# Designing a minibinder against an NlpC/P60 domain-containing protein

The target is an NlpC/P60 domain-containing protein from Pseudomonadota.

Target sequence: MSGADRIVAAARGWIGTPYRHQASHPGAGCDCLGLVRGVWREIAGAEPEVAPAYSRDWAEPQGQEALWEAARRHLIARHFHAALRPGEILLFRMREGAVAKHLGILSVAGSAPRFIHAYSGHGVIESQLTRPWSRRIVARFAFPFAFPTTDEEIS

Starting binder: SRYIRRKRREYKRRLAVFRRRAERLKRGRGEPGSKEKIAAFKEELDDVIDEALDVFDQSPDDSLTEEFLGLEISILQILE

Predicted structure:
């Protein structure tokens, strides 16, 4: 089973988890970051440094892209226009001028792409990556274990 | 600005209409032709979301676009 296949399978295991701000408990509660953290833990055995400062950034100086910067430190950046690959992490900006704080995991590529994410009022779901969502992607990342080393070196 | 305030009122009215239509479609789930009606509604909703993204791309208030996106999620779940 490829790293991408393991990531998608893990994320699908979270479907139905209720939305809970700042949580990361499969079946019990999570937010969008909590889903990505949970998948990382399930596959790698541990997270990168858990950042309480990141989870509390809304109370600190405005305009900081703390999540984006953490993603750049811990994840592998993908070329924005490269073909979508299952297992990728999508970073969304929900509002112009706001900090980019929404995350999802691509589950199906191709002409009808789908992604898994936690959204307030809905919990963890897998849904179509519709044009309104795809227009809000501002960056793409991969877990270090998602793709073969050769793909990483080529990027 | 007066333009953005006027547009916000307009799209709030449109959101209210879309919410009522979505409620009727949810009640009619399982009836003949309901999946086709919901799919057509979703395409219309996505068009309005794209319009709103263009109109409000500079606005500091994103509550309206968030509400439209949440409604889209609800409709997509019904189709599945």
């Amino acid at each position: 089973m490829s790293g991408a296949d393991r990531i998608v399978a893990a994320a699908r295991g979270w479907i139905g988890t209720p939305y809970r701000h700042q949580a990361s408990h499969p079946g019990a509660g999570c937010d969008c970051l909590g889903l990505v953290r949970g998948v990382w833990r399930e596959i790698a055995g541990a997270e990168p440094e858990v950042a309480p400062a990141y989870s509390r950034d809304w109370a600190e100086p405005q305009g900081q892209e703390a999540l984006w910067e953490a993603a750049r430190r811990h994840l592998i950046a993908r070329h924005f226009h490269a073909a979508l690959r299952p297992g990728e992490i999508l970073l969304f900006r929900m509002r112009e001028g706001a900090v980019a704080k929404h995350l999802g995991i691509l589950s199906v590529a191709g002409s009808a792409p789908r992604f898994i994410h936690a959204y307030s009022g809905h919990g963890v779901i897998e849904s179509q990556l519709t044009r309104p969502w795809s227009r809000r992607i501002v960056a793409r990342f991969a877990f270090p274990f998602a793709f073969p080393t050769t793909d990483e070196e080529i990027s | 600005s007066r333009y953005i305030r006027r547009k916000r009122r307009e799209y709030k009215r449109r959101l209210a209409v879309f919410r009522r239509r979505a409620e009727r479609l949810k009640r009619g789930r399982g009836e003949p032709g309901s999946k086709e009606k919901i799919a057509a509604f979703k395409e219309e909703l996505d068009d309005v979301i794209d319009e709103a993204l263009d109109v409000f791309d500079q606005s500091p208030d994103d509550s309206l676009t968030e509400e439209f996106l949440g409604l889209e999620i609800s409709i997509l779940q019904i189709l599945e």

All structures here are computed, and every change in binding reflects a model's prediction for the interface, with nothing measured.

## The surface around target W133

We begin with L69F, in the binder's third helix, where the leucine rests against target W133. Predicted binding is stronger. The phenylalanine keeps that contact and also reaches target M94, P132 and R136, so the larger ring probably fills this mostly hydrophobic patch more completely. This candidate becomes the incumbent, the best design so far, on which we build.

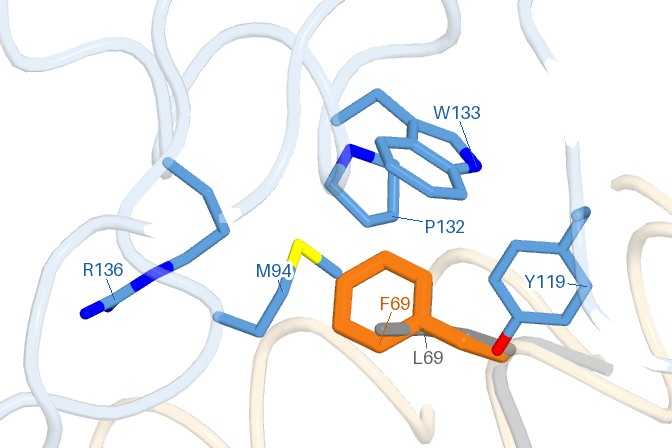
L69F, with the old side chain in gray, the new one in orange, and target M94, Y119, P132, W133 and R136 in blue. Here and below, any dashes link polar atoms that lie close in one sampled model; the description keeps to bonds found in a majority of the models.

One turn along, I73Q replaces an isoleucine nestled against target Y119, H122, I125 and W133. This candidate is far less likely to bind, by the model. The binder shifts, and the glutamine only grazes target E126 and S127. A polar amide seems a poor substitute among those rings and hydrocarbon side chains, so I73 stays.

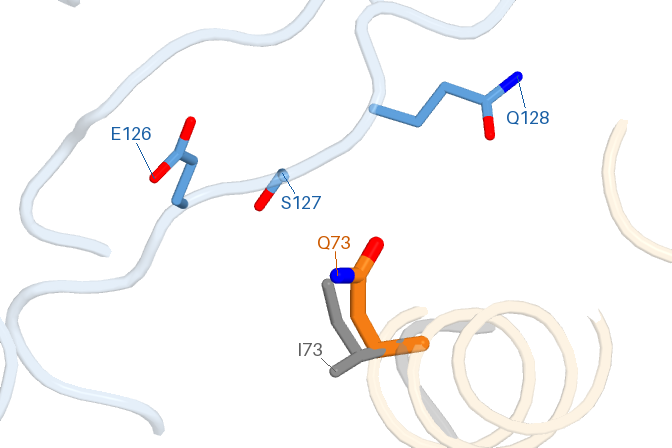
I73Q near target E126, S127 and Q128, with the old binder overlaid on the new pose.

A39E changes a second-helix alanine that has no lasting contact with the target. Predicted binding is essentially unchanged. The glutamate finds no partner either, which may be why it matters little, and we keep the alanine.

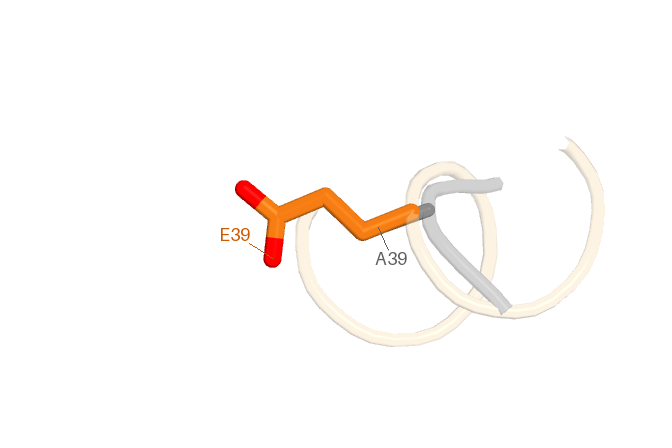
A39E, with no target residue near enough to draw.

Back in the third helix, L76M replaces a leucine lying against target T130. The predicted effect is strongly negative. The methionine meets target Q128 instead, and neighboring binder Q77 loses touch with target I125. Leucine's branched shape may fit here better than a flexible chain, and it remains.

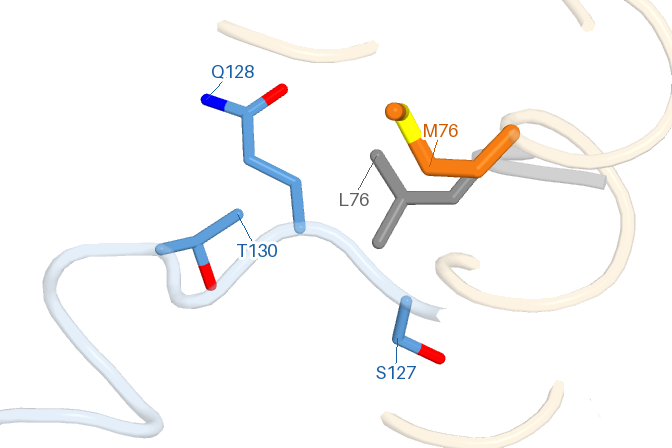
L76M beside target S127, Q128 and T130.

## Facing the target's arginines

Now take L53R, in the second helix, where the leucine leans on target R135 and R136. Predicted binding hardly moves. The arginine still touches R136, but brings positive charge near both, and binder D54 loses its salt bridge to R135. New contacts elsewhere, including binder F69 with target Y119, may compensate. The incumbent stands.

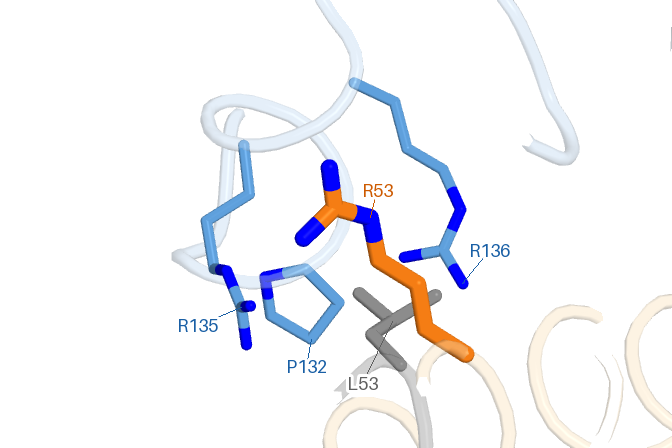
L53R beside target P132, R135 and R136.

D47L replaces an aspartate in the same helix that forms a salt bridge with target R131. Predicted binding is much weaker. The leucine scarcely reaches R131, and distant contacts fade, including binder L76 with target T130. A greasy side chain probably suits this charged spot poorly, so we retain D47.

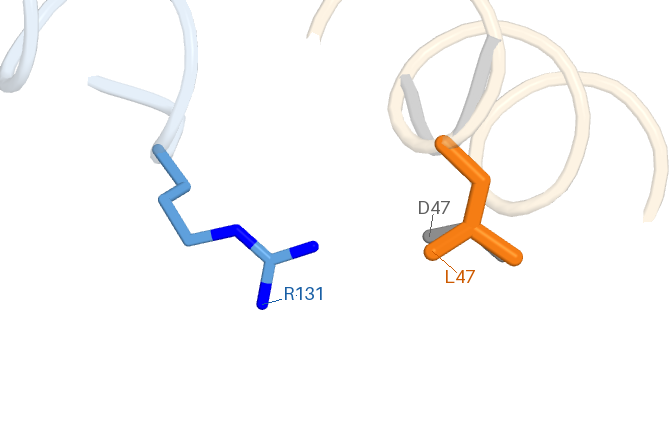
D47L and target R131.

With L53Y, we return to the leucine against target R135 and R136. This candidate is about as likely to bind as the incumbent, by the model. The tyrosine extends to the target's M94–E96 loop and hydrogen-bonds to E96, but binder I73 and L76 lose contact with target W133 and T130, respectively. The gains and losses may cancel, and L53 stays.

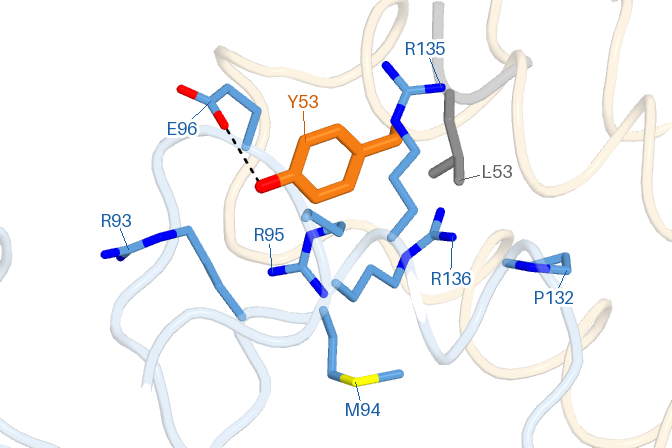
L53Y with target R93, M94, R95, E96, P132, R135 and R136.

## The R95 loop and the rim of the interface

P60G sits in the loop between the binder's second and third helices, where the proline makes a backbone hydrogen bond with target R95. Predicted binding is reduced. The glycine loses that bond and only brushes R95. Proline restricts a backbone while glycine frees it, so the loop may be less well held. We keep the proline.

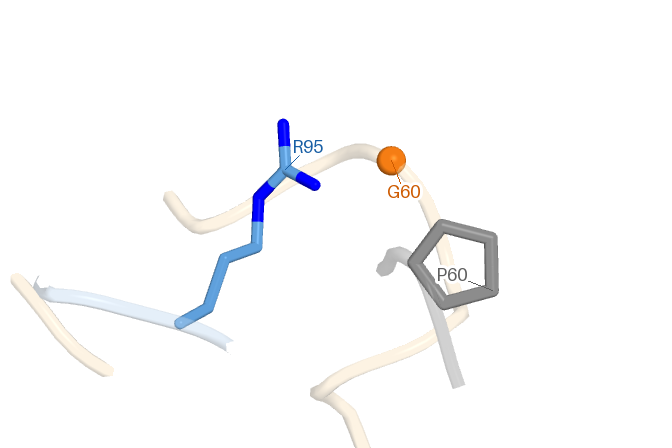
P60G and target R95.

Nearby, D57S replaces a second-helix aspartate that sits close to the like charge of target E96. The predicted effect is negative. The serine makes little contact with E96, and nothing else changes appreciably. Removing a repulsion might be expected to help, so the contacts leave this result unexplained. D57 remains.

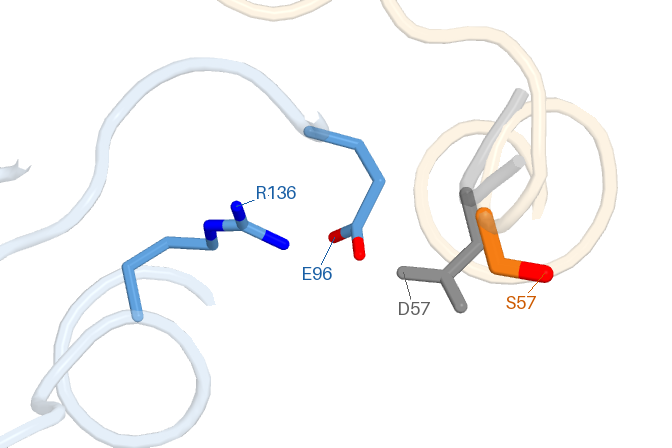
D57S with target E96 and R136.

D47E lengthens the aspartate paired with target R131 by one carbon. Predicted binding is sharply reduced. Although the charge is the same, the glutamate makes no lasting target contact, and binder L76 and Q77 lose their hold on target T130 and I125. Negative charge alone is evidently insufficient, perhaps because the longer chain places it badly. The aspartate stays.

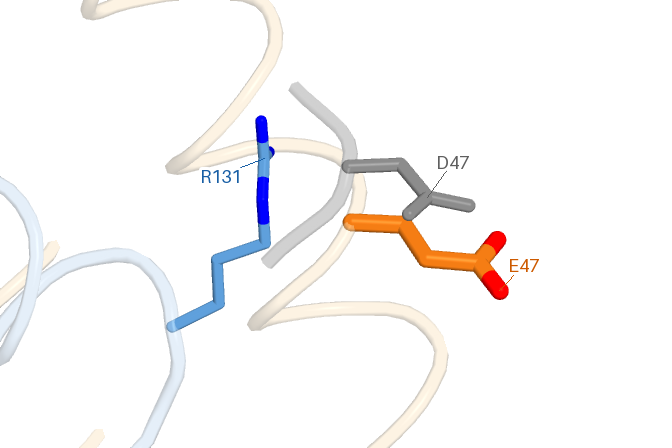
D47E and target R131.

At the start of the third helix, D62Y replaces an aspartate that, in the incumbent, only skims target R95. The candidate is less likely to bind, by the model. The tyrosine does lie against R95, but binder F69, I73 and L76 lose contact with target R136, W133 and T130, respectively. The ring may gain its contact at their expense, and we leave it behind.

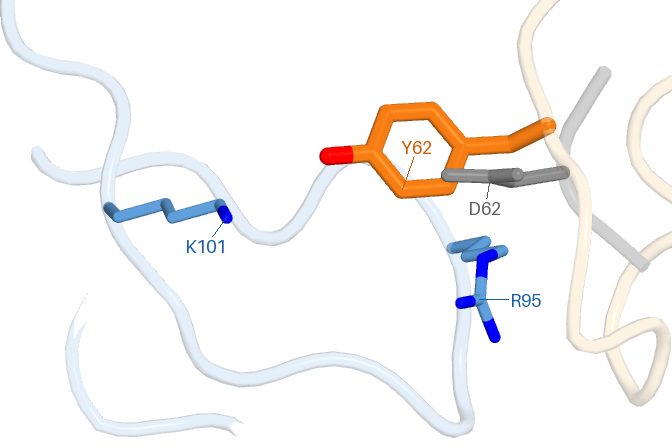
D62Y near target R95 and K101.

## The Q128 strand and the binder's first helix

L76Q puts a polar side chain in place of the leucine against target T130. Predicted binding is weaker. The glutamine lies along target S127 and Q128 and hydrogen-bonds to the Q128 backbone, while binder E72 sits less closely against T130. Like methionine, it trades T130 for Q128, which suggests that long, unbranched side chains fit poorly here. We keep L76.

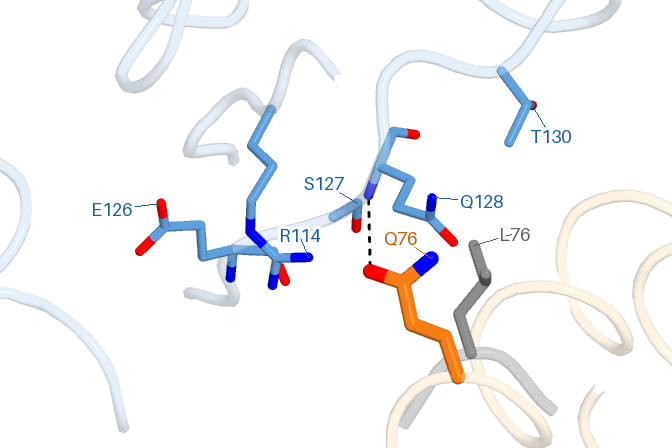
L76Q with target R114, E126, S127, Q128 and T130.

E10Y is in the first helix, where the glutamate has no persistent target contact. Predicted binding is improved. The tyrosine stays clear of the target too, but the second helix engages differently: binder K42 hydrogen-bonds to target Q128, D46 makes a backbone hydrogen bond with target R131, and D50 settles against target P132. A few other contacts are lost. The effect appears indirect, and the contacts do not reveal its cause. Our incumbent now carries E10Y/L69F.

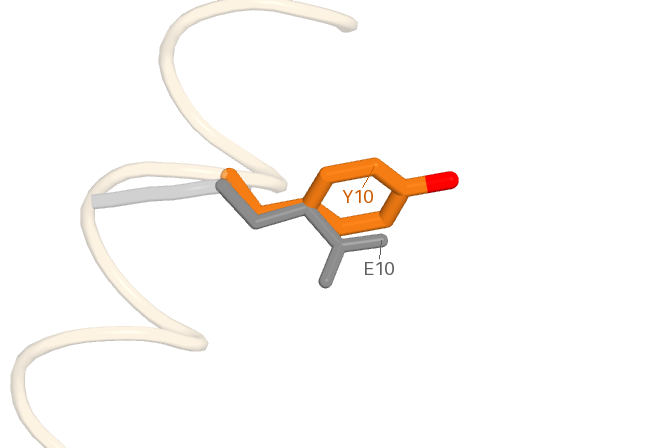
E10Y, with the old binder overlaid on the new pose and no target residue near enough to draw.

## Along the target's R131–R136 helix

E72N shortens a third-helix glutamate that hydrogen-bonds to target T130 and W133. The predicted effect is neutral. The asparagine hardly reaches either, while binder I73 regains contact with W133. Those hydrogen bonds may contribute little, or the regained contact may offset them. The incumbent keeps E72.

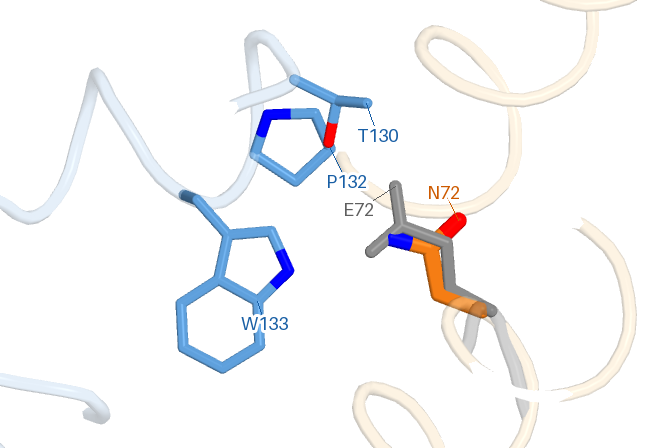
E72N with target T130, P132 and W133.

F69Y adds a hydroxyl to the ring that now touches target M94, Y119, P132, W133 and R136. Predicted binding stays about level. The tyrosine preserves most of that fit and hydrogen-bonds to R136 and the P132 backbone, while R136 swaps its salt bridge from binder D50 to D57. The aromatic ring seems to be what counts, and phenylalanine stays.

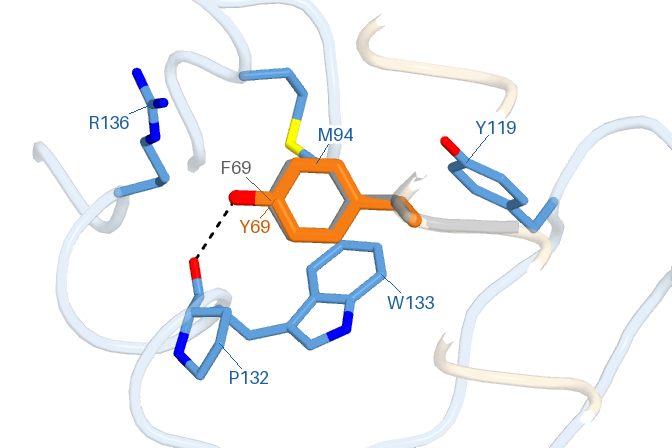
F69Y with target M94, Y119, P132, W133 and R136.

D47Q puts a neutral amide in place of the aspartate bridging to target R131. Predicted binding is little changed. The glutamine makes only glancing contact, so this incumbent can do without that bridge, perhaps because binder E43 and D50 also pair with R131. Leucine and glutamate were tried before E10Y, so we cannot separate the effect of the side chain from that of the background. D47 is retained.

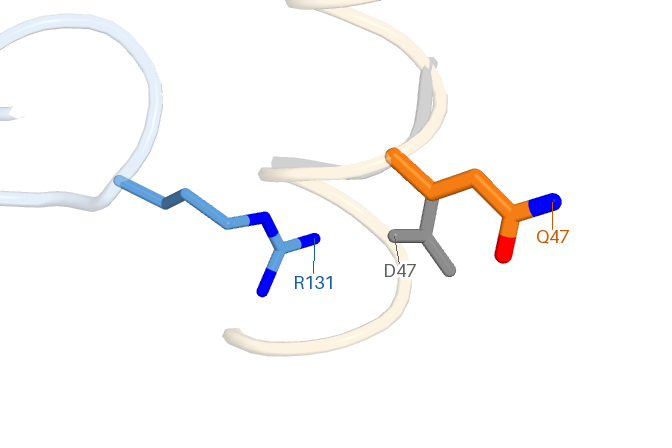
D47Q and target R131.

Now consider L53Y on the incumbent carrying Y10, where the leucine touches target R136. Predicted binding is far weaker. The tyrosine contacts target R135 and R136 without the hydrogen bond to E96 seen earlier, and the K42, D46 and D50 contacts that arrived with E10Y disappear. The bulky ring may be incompatible with this seating of the second helix, which would explain why the same replacement was neutral before. L53 stays.

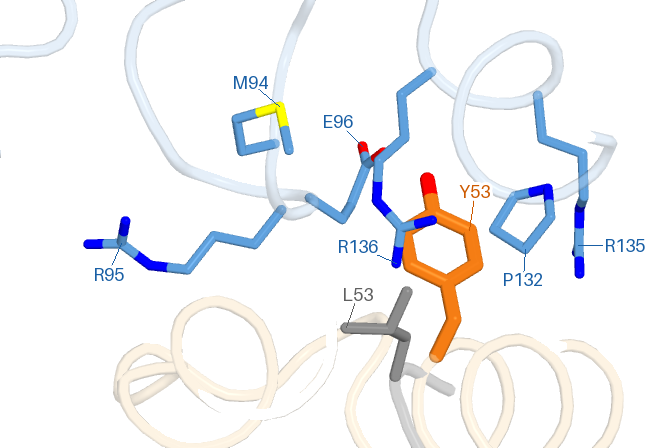
L53Y with target M94, R95, E96, P132, R135 and R136.

## What this target asks of a binder

The best design overall is E10Y/L69F. It is far more likely to bind than the starting design, by the model, and its interface is predicted with confidence.

Final binder: SRYIRRKRRYYKRRLAVFRRRAERLKRGRGEPGSKEKIAAFKEELDDVIDEALDVFDQSPDDSLTEEFFGLEISILQILE

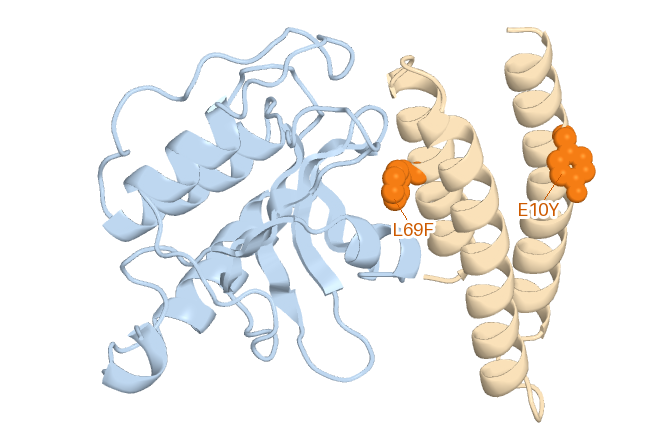
The final complex, with the target in pale blue, the binder in pale orange and the side chains that differ from the start as orange spheres.

The predictions favor a hydrophobic center: an aromatic ring at binder position 69, against target M94, Y119, P132 and W133, and isoleucine at 73, against target Y119, H122 and I125. Leucine is preferred at 76, even though it has no steady contact in the final complex.

Beside that center, binder E43, D47, D50 and D54 offer negative charge to target R131, R135 and R136. Of these, only position 47 was varied, and aspartate is the safest choice there, with glutamine tolerated alongside Y10. At the target's R95 loop, the predictions favor keeping binder D57, P60 and D62. Away from the interface, they favor tyrosine at 10.

They argue against glutamine at 73, methionine or glutamine at 76, leucine or glutamate at 47, glycine at 60, and tyrosine at 53 once Y10 is present. For this target, an added hydrogen bond or a relieved repulsion does not guarantee stronger predicted binding, so judge each replacement by what happens across the whole interface.